A protein surface that mixes carboxylates with nonpolar side chains sets a binder two tasks: to cover the nonpolar groups, and to compensate any charge that loses its water in the process. The site considered here, on a HAD family hydrolase from Streptomyces, was of this kind, largely helical and rich in glutamate.

The target sequence was: MSASPADLVREFHRAFALDARDTPAEVPPELAAHRAELLAEEAKEVAEVSVTGPLDRLAHELADVVYVAYGTALVHGIDLDAVIAEIHRSNMTKLGPGGQVSRRADGKVLKGEHYEAPDVPGVLRRQGWVPRGQA

The starting design, a helical minibinder of 94 residues, was: MTEEEYYKSPEYLAKLALFSVAFKMWKLEIKFERAMRDARAAGSEAAAAEARATYRRKRRQLLELERLAEIYGRRPDGAEEVRRILAELAELNR

Here is the predicted structure of the unmutated complex.
């Protein structure tokens, strides 16, 4: 039985007294910029190693992207696993009934007639998000 | 102190800067180890020397920023200096 990435990152933030929120909210500009810089650095590392390898370096940099991304979610009070589940649900509705993929004559995958766009605002509101200054 | 005032305080901004230093230091150690491994595999003393020089230079930069963040984070009027440190940390991505 292994802890989820969200659990590991929460433990890390607790241990180092880093920001963590329990409900979704906007954060101060300095904190937002700080998290953006951390993630951009990791994404750059992945891009650099993706073509050249070796595989263990790619695995490391991918894990760092995930770790920092979960950290940013935690800083904003986002339950990221719930957001990912909604994105997955939506993506899977691109399939037609019976799990078939509809295609144009040129082979391009079409959205199924039952496609449902992801409702990320709804996920966040169920987590307690109260949007600042608007709905 | 209000929550808004806390997030603008030198103490809080220094906490962000110190985490950034720690994060970059951890990455620097990994990059150094990789560069030394690659240099050994290639049998290149020049690559090893370059890796050590890069490591020492970047580590020195990070340690100085850490020291300054600790100093200015404790000063009631240190917030601008810590913001400057945060900006420098964002630019150390080389």
């Amino acid at each position: 039985m292994s802890a989820s990435p969200a659990d590991l990152v929460r433990e890390f933030h607790r241990a180092f007294a880093l920001d963590a929120r329990d409900t979704p909210a906007e954060v101060p500009p300095e904190l937002a910029a700080h998290r953006a810089e951390l993630l951009a650095e990791e994404a750059k590392e992945v891009a650099e190693v993706s073509v050249t390898g070796p595989l263990d370096r790619l695995a490391h940099e991918l894990a760092d992207v995930v770790y920092v991304a979960y950290g940013t979610a935690l800083v904003h009070g986002i339950d990221l696993d719930a957001v990912i589940a909604e994105i997955h649900r939506s993506n899977m509705t691109k399939l037609g009934p019976g799990g078939q993929v509809s295609r144009r004559a040129d082979g391009k995958v079409l959205k199924g007639e039952h496609y449902e766009a992801p409702d990320v605002p709804g996920v966040l509101r169920r987590q307690g998000w109260v949007p600042r200054g608007q709905a | 102190m209000t929550e808004e005032e806390y997030y603008k305080s030198p103490e809080y901004l220094a906490k962000l800067a110190l985490f950034s230093v720690a994060f970059k230091m951890w990455k620097l150690e990994i990059k150094f180890e990789r560069a030394m491994r690659d240099a050994r595999a290639a049998g290149s003393e020049a690559a090893a020397a370059e890796a050590r020089a890069t490591y020492r230079r970047k580590r020195r930069q990070l340690l100085e920023l850490e020291r300054l963040a600790e100093i200015y984070g404790r000063r009631p009027d240190g917030a601008e200096e810590v913001r400057r440190i945060l900006a420098e940390l964002a630019e150390l991505n080389r």

All structures and outcomes were computed, and none rested on experiment. Each variant was made from the incumbent, the best design up to that point, and compared with it.

## Variant 1: K15Y

The K15Y variant's predicted affinity stayed about level with the incumbent's. In the binder's second helix, K15 had hydrogen-bonded to the backbone of target A17. Tyrosine instead lay against target L18 and D19 and hydrogen-bonded to both the backbone and side chain of D19, while the packing of binder F19 and F23 shifted. One way of holding this target loop was apparently worth as much as the other, and lysine was retained.

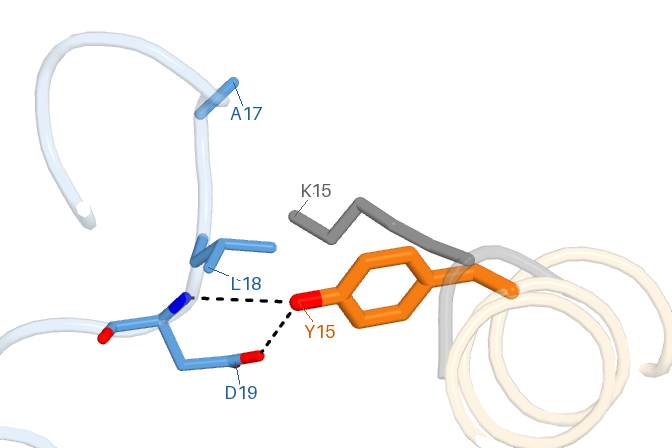
K15Y is shown with target A17, L18 and D19, the old side chain in gray, the new in orange and the target residues in blue. Dashes in these pictures mark polar contacts in a single prediction; the description keeps to bonds found in a majority of the models.

## Variant 2: E3D

In silico, E3D did not appreciably alter affinity. E3, in the binder's first helix, had only grazed target R21, and the shorter aspartate found no lasting partner. There seemed to be little to lose here, and the incumbent stood.

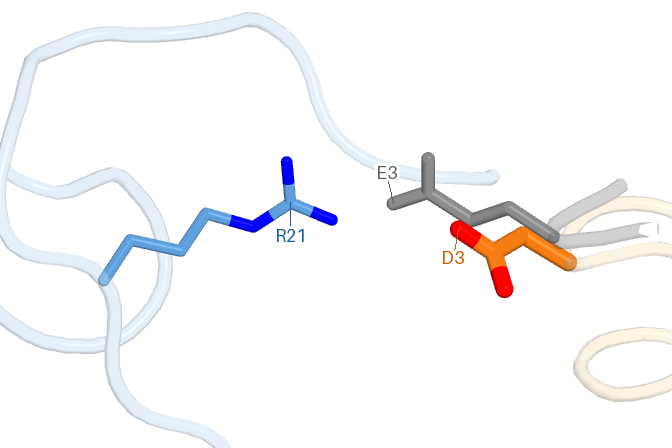
E3D is shown beside target R21.

## Variant 3: K27R

The K27R variant was essentially unchanged in modelled binding. From the second helix, both lysine and arginine formed salt bridges with target E42, E61 and D64. Packing moved from target E42 to E41, and binder K24 lost its bridge to target E37. The acidic cluster appeared to accept either cation, and K27 stayed.

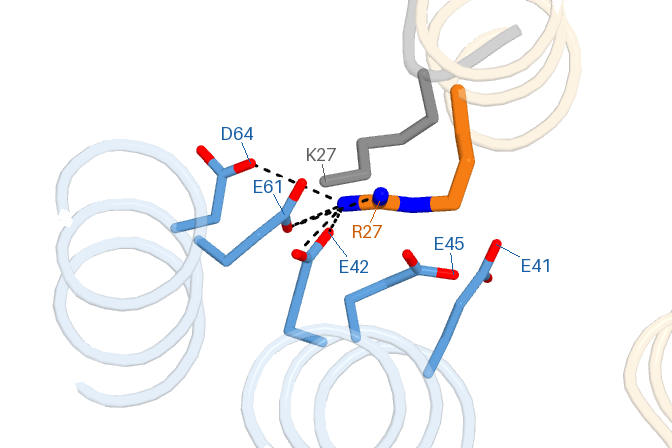
K27R is shown among target E41, E42, E45, E61 and D64.

## Variant 4: N93F

For N93F, predicted binding held steady. N93, in the binder's fourth helix, had rested against target E41. Phenylalanine gave up that contact and hydrogen-bonded to target K44 through its backbone, an interaction that needs no aromatic ring. The substitution was not kept.

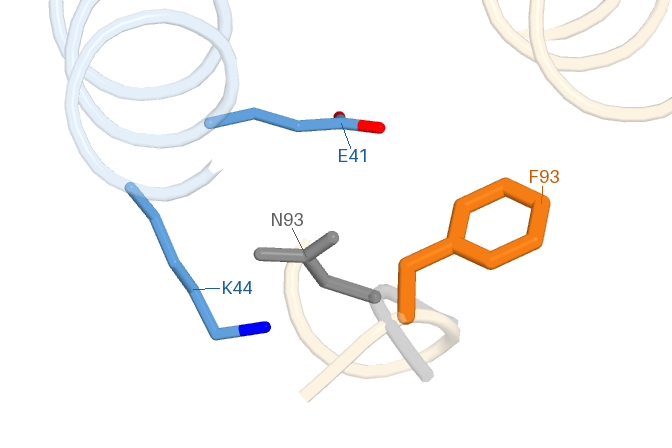
N93F is shown with target E41 and K44.

## Variant 5: F19Y and F23A

With F19Y and F23A together in the second helix, the complex was expected to be about as stable as before. Tyrosine preserved the packing against target F12, L18 and L38 and added H34. Alanine surrendered the contacts of F23 with target L38 and E42, and binder K24 lost its bridge to target E37. Either the ring at 23 contributed little or the tyrosine offset its loss. Neither substitution was carried forward.

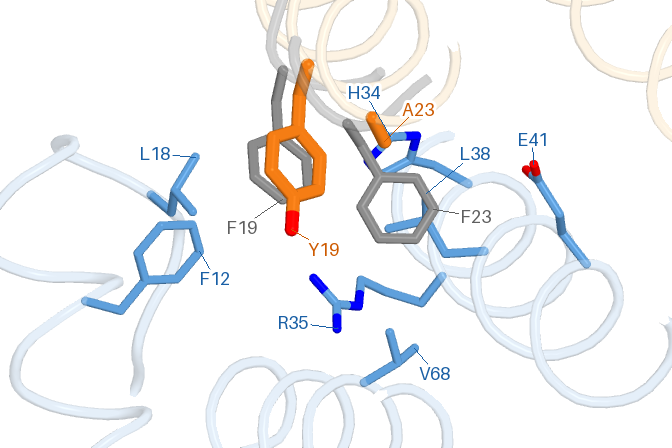
F19Y and F23A are shown with target F12, L18, H34, R35, L38, E41 and V68.

## Variant 6: Y7R

Introducing Y7R into the first helix left computed affinity much as it was. Like tyrosine, arginine lay against target P28, and it added a salt bridge to target D19, while binder F19 gained contact with target H34. An ion pair may do no more than repay the cost of desolvating its charges, which could explain the result. Y7 remained.

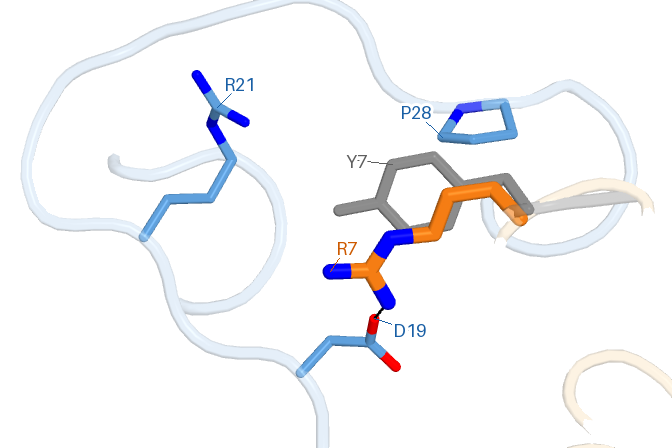
Y7R is shown with target D19, R21 and P28.

## Variant 7: R34W

The R34W variant's predicted affinity rose far above the incumbent's. R34, in the binder's second helix, had pressed against target R57, placing two positive charges together. Tryptophan kept the contact with R57 and extended over target H60 and E61. Elsewhere, binder K27 gained a salt bridge to target E45, binder K31 one to target E61, and binder N93 a hydrogen bond to target E41.

The substitution probably both relieved a repulsion and supplied a broad, neutral ring, a good partner for the flat guanidinium and imidazole groups of arginine and histidine. This variant became the incumbent.

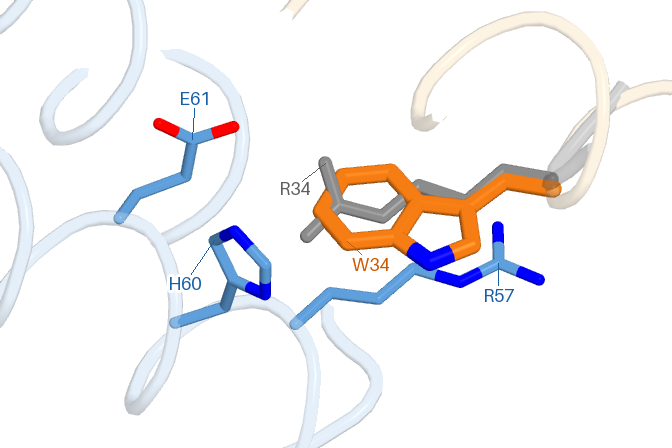
R34W is shown with target R57, H60 and E61.

## Variant 8: R37E

In the calculation, R37E made no clear difference to affinity. Binder R37, a helical turn beyond W34, had scarcely reached target R57, whereas glutamate formed a salt bridge with it. Despite the better match of charges, no benefit followed, and the contacts did not reveal why. The substitution was set aside.

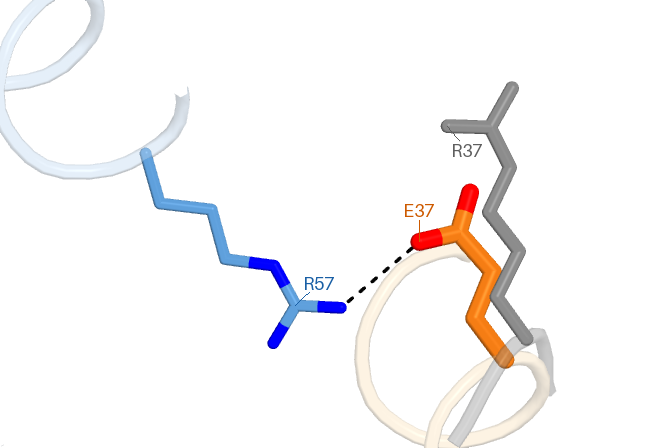
R37E is shown beside target R57.

## Variant 9: F23R and W34I

The variant carrying F23R and W34I was severely impaired in predicted binding. In the incumbent, F23 had touched target L38, E42 and V68, and arginine replaced that packing with a salt bridge to E42. Isoleucine at 34 still met target R57 but fell short of H60 and E61. Binder W26 also lost its contacts with target F12 and F16. A charge beside nonpolar residues and a smaller side chain at 34 were both plausible causes, but their shares could not be separated. The incumbent stood.

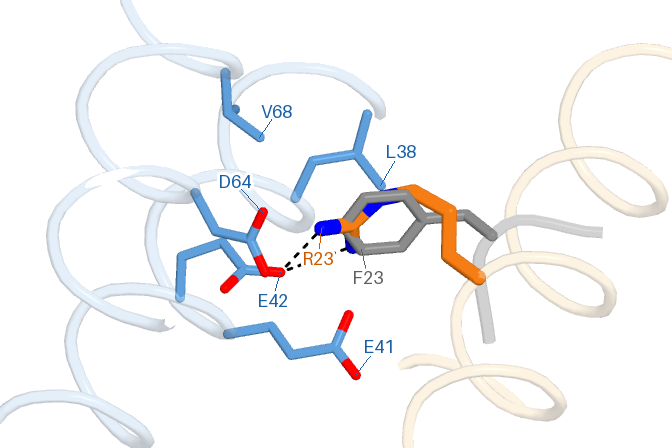
F23R is shown with target L38, E41, E42, D64 and V68.

## Variant 10: S20N

For S20N, modelled binding was steady. The serine, in the second helix, had only brushed target H34. Asparagine settled against that histidine and hydrogen-bonded to target E37, perhaps merely replacing bonds that both groups had made to water. Serine was retained.

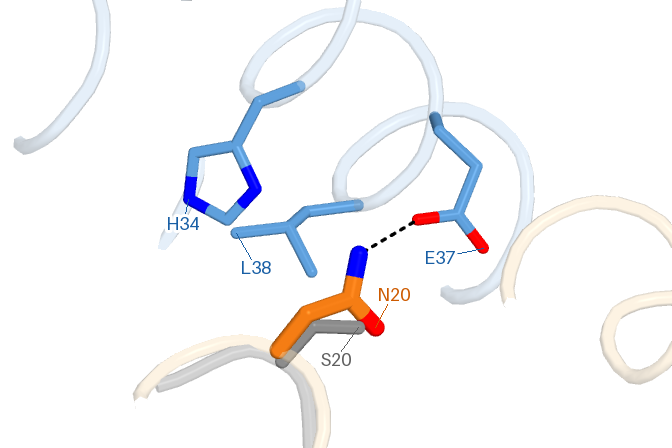
S20N is shown with target H34, E37 and L38.

## Variant 11: F23L

With F23L in the binder, the complex was predicted to remain about as stable. Leucine kept the contact with target L38 but not those with E42 and V68. Among other shifts, binder W34 drew away from target E61 and the backbone of binder L16 hydrogen-bonded to target H34. As with the earlier alanine, the result suggested that phenylalanine earned little from its greater reach. Leucine was not adopted.

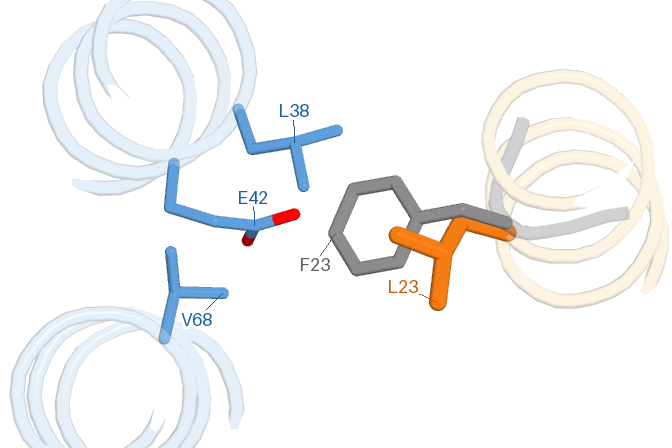
F23L is shown with target L38, E42 and V68.

## Variant 12: K31H and N93G

Introducing K31H and N93G raised the binder's predicted affinity. In the second helix, K31 had formed salt bridges with target E45 and E61. Histidine retained the packing against E45 and hydrogen-bonded to E61. Glycine at 93 lost the hydrogen bond to target E41 and made only glancing contacts. These changes offered no obvious explanation for the gain, and neither substitution was tested alone. Both passed into the new incumbent, alongside W34.

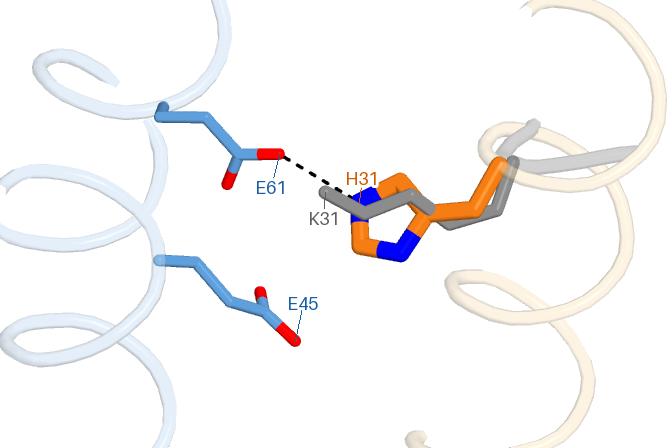
K31H is shown with target E45 and E61.

## Variant 13: W34R

The W34R variant's computed affinity sank far below the incumbent's. The restored arginine hydrogen-bonded to target H60 and formed a salt bridge with target E61, but it no longer packed against either, and its charge again lay beside target R57. Binder H31 lost its bond to E61, and binder W26 its contact with target F16. The new polar interactions apparently could not pay for the repulsion and lost packing. Tryptophan was kept.

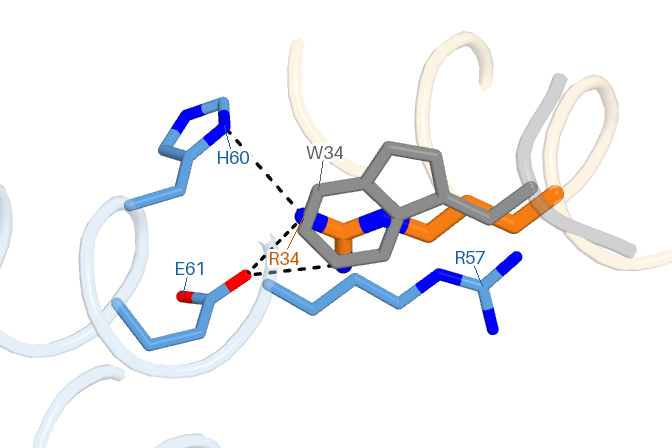
W34R is shown with target R57, H60 and E61.

## Variant 14: I30G and R94Q

In silico, I30G with R94Q lowered affinity. I30, in the binder's second helix, had leaned on target H60, and glycine left no stable contact. At the binder's C terminus, arginine and glutamine alike only skimmed target K44. Glycine, which also tends to destabilize helices, was the likelier cause, although the pairing left this unproven. Both were discarded.

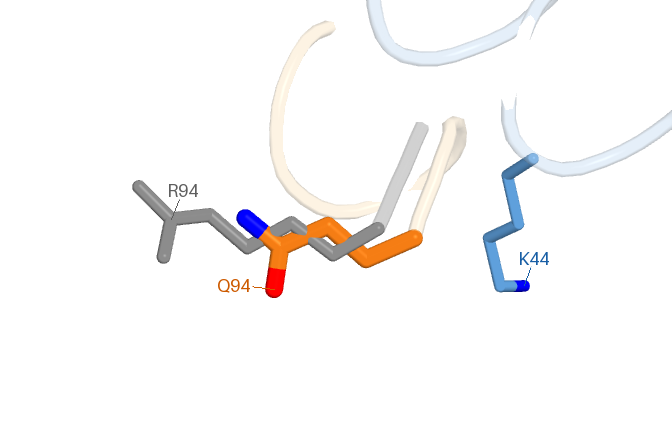
R94Q is shown beside target K44.

## Variant 15: F23W

The F23W variant was improved in predicted binding. Tryptophan preserved the contacts with target L38, E42 and V68, reached on to D64 and Y67, and hydrogen-bonded to E42. Binder K27 also gained packing against target D64. Smaller nonpolar residues at 23 had cost little, so the advantage probably lay in what only the indole offered: more surface, together with an NH group for the neighbouring carboxylate. This variant became the incumbent.

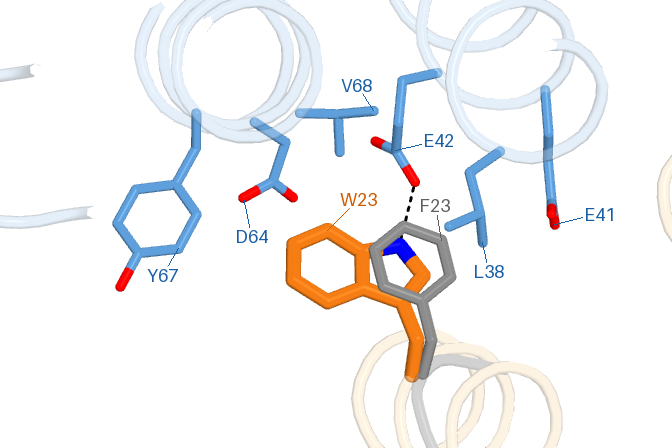
F23W is shown with target L38, E41, E42, D64, Y67 and V68.

## Variant 16: K24N and I30N

For K24N with I30N, predicted binding was much lower. K24, in the binder's second helix, had bridged target E37 and E41, whereas the shorter, neutral asparagine hardly reached E41. Asparagine at 30 stayed against target H60 and added a hydrogen bond to it, and binder R94 gained a salt bridge to E37. The loss of the lysine's ion pairs, the greater polarity at 30 and asparagine's weak preference for helices could each have contributed. Neither substitution was kept.

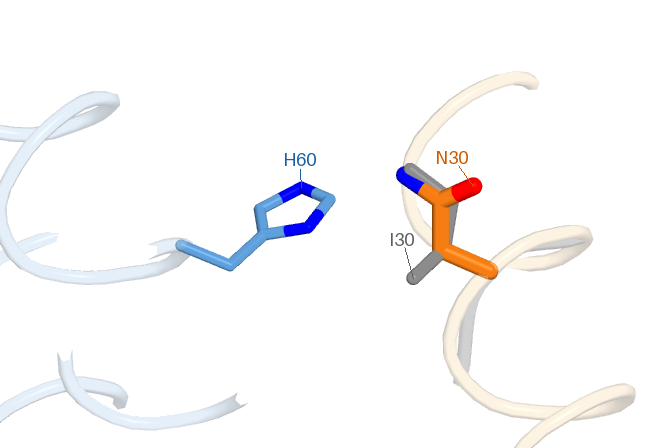
I30N is shown beside target H60.

## The resulting design and its site

The best design overall was variant 15, which carried F23W, K31H, R34W and N93G. Its predicted binding was far better than that of the starting design, and its interface was modelled with confidence.

Its sequence was: MTEEEYYKSPEYLAKLALFSVAWKMWKLEIHFEWAMRDARAAGSEAAAAEARATYRRKRRQLLELERLAEIYGRRPDGAEEVRRILAELAELGR

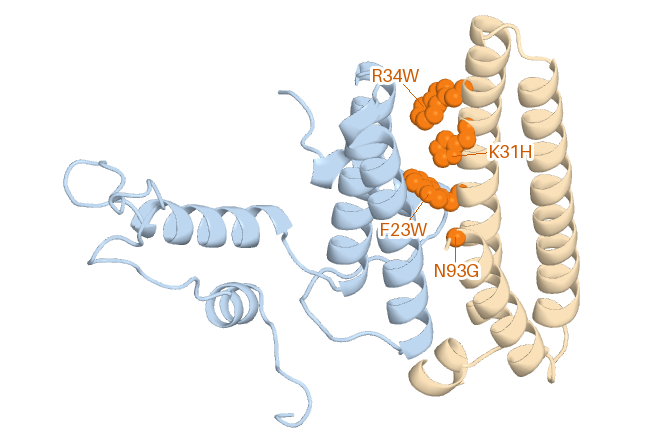
The whole final complex is shown with the target in pale blue, the binder in pale orange and the side chains that differ from the start as orange spheres.

The predictions favored a binder whose second helix presented large aromatic side chains interspersed with cations. The clearest preference was for tryptophan at 34, spread across target R57, H60 and E61. Tryptophan was also preferred at 23, where it covered target L38, Y67 and V68 while hydrogen-bonding to E42. Between them, lysine at 24 faced target E37 and E41, lysine or arginine at 27 met target E42, E61 and D64, and isoleucine at 30 lay against target H60. The evidence for 24 and 30 came only from paired substitutions, as did that for histidine at 31 and glycine at 93. Binder L16, F19 and W26 covered further nonpolar surface in the model, although their contributions were not isolated.

The predictions disfavored arginine at 34, next to target R57, and the combinations that put arginine at 23 with isoleucine at 34, removed the side chain at 30, or placed asparagine at both 24 and 30. Extra polar contacts from positions 7, 15, 20 and 37 brought no clear return. On this acidic site, the modelled advantage lay with broad aromatic packing, with positive charge kept where it faced carboxylates.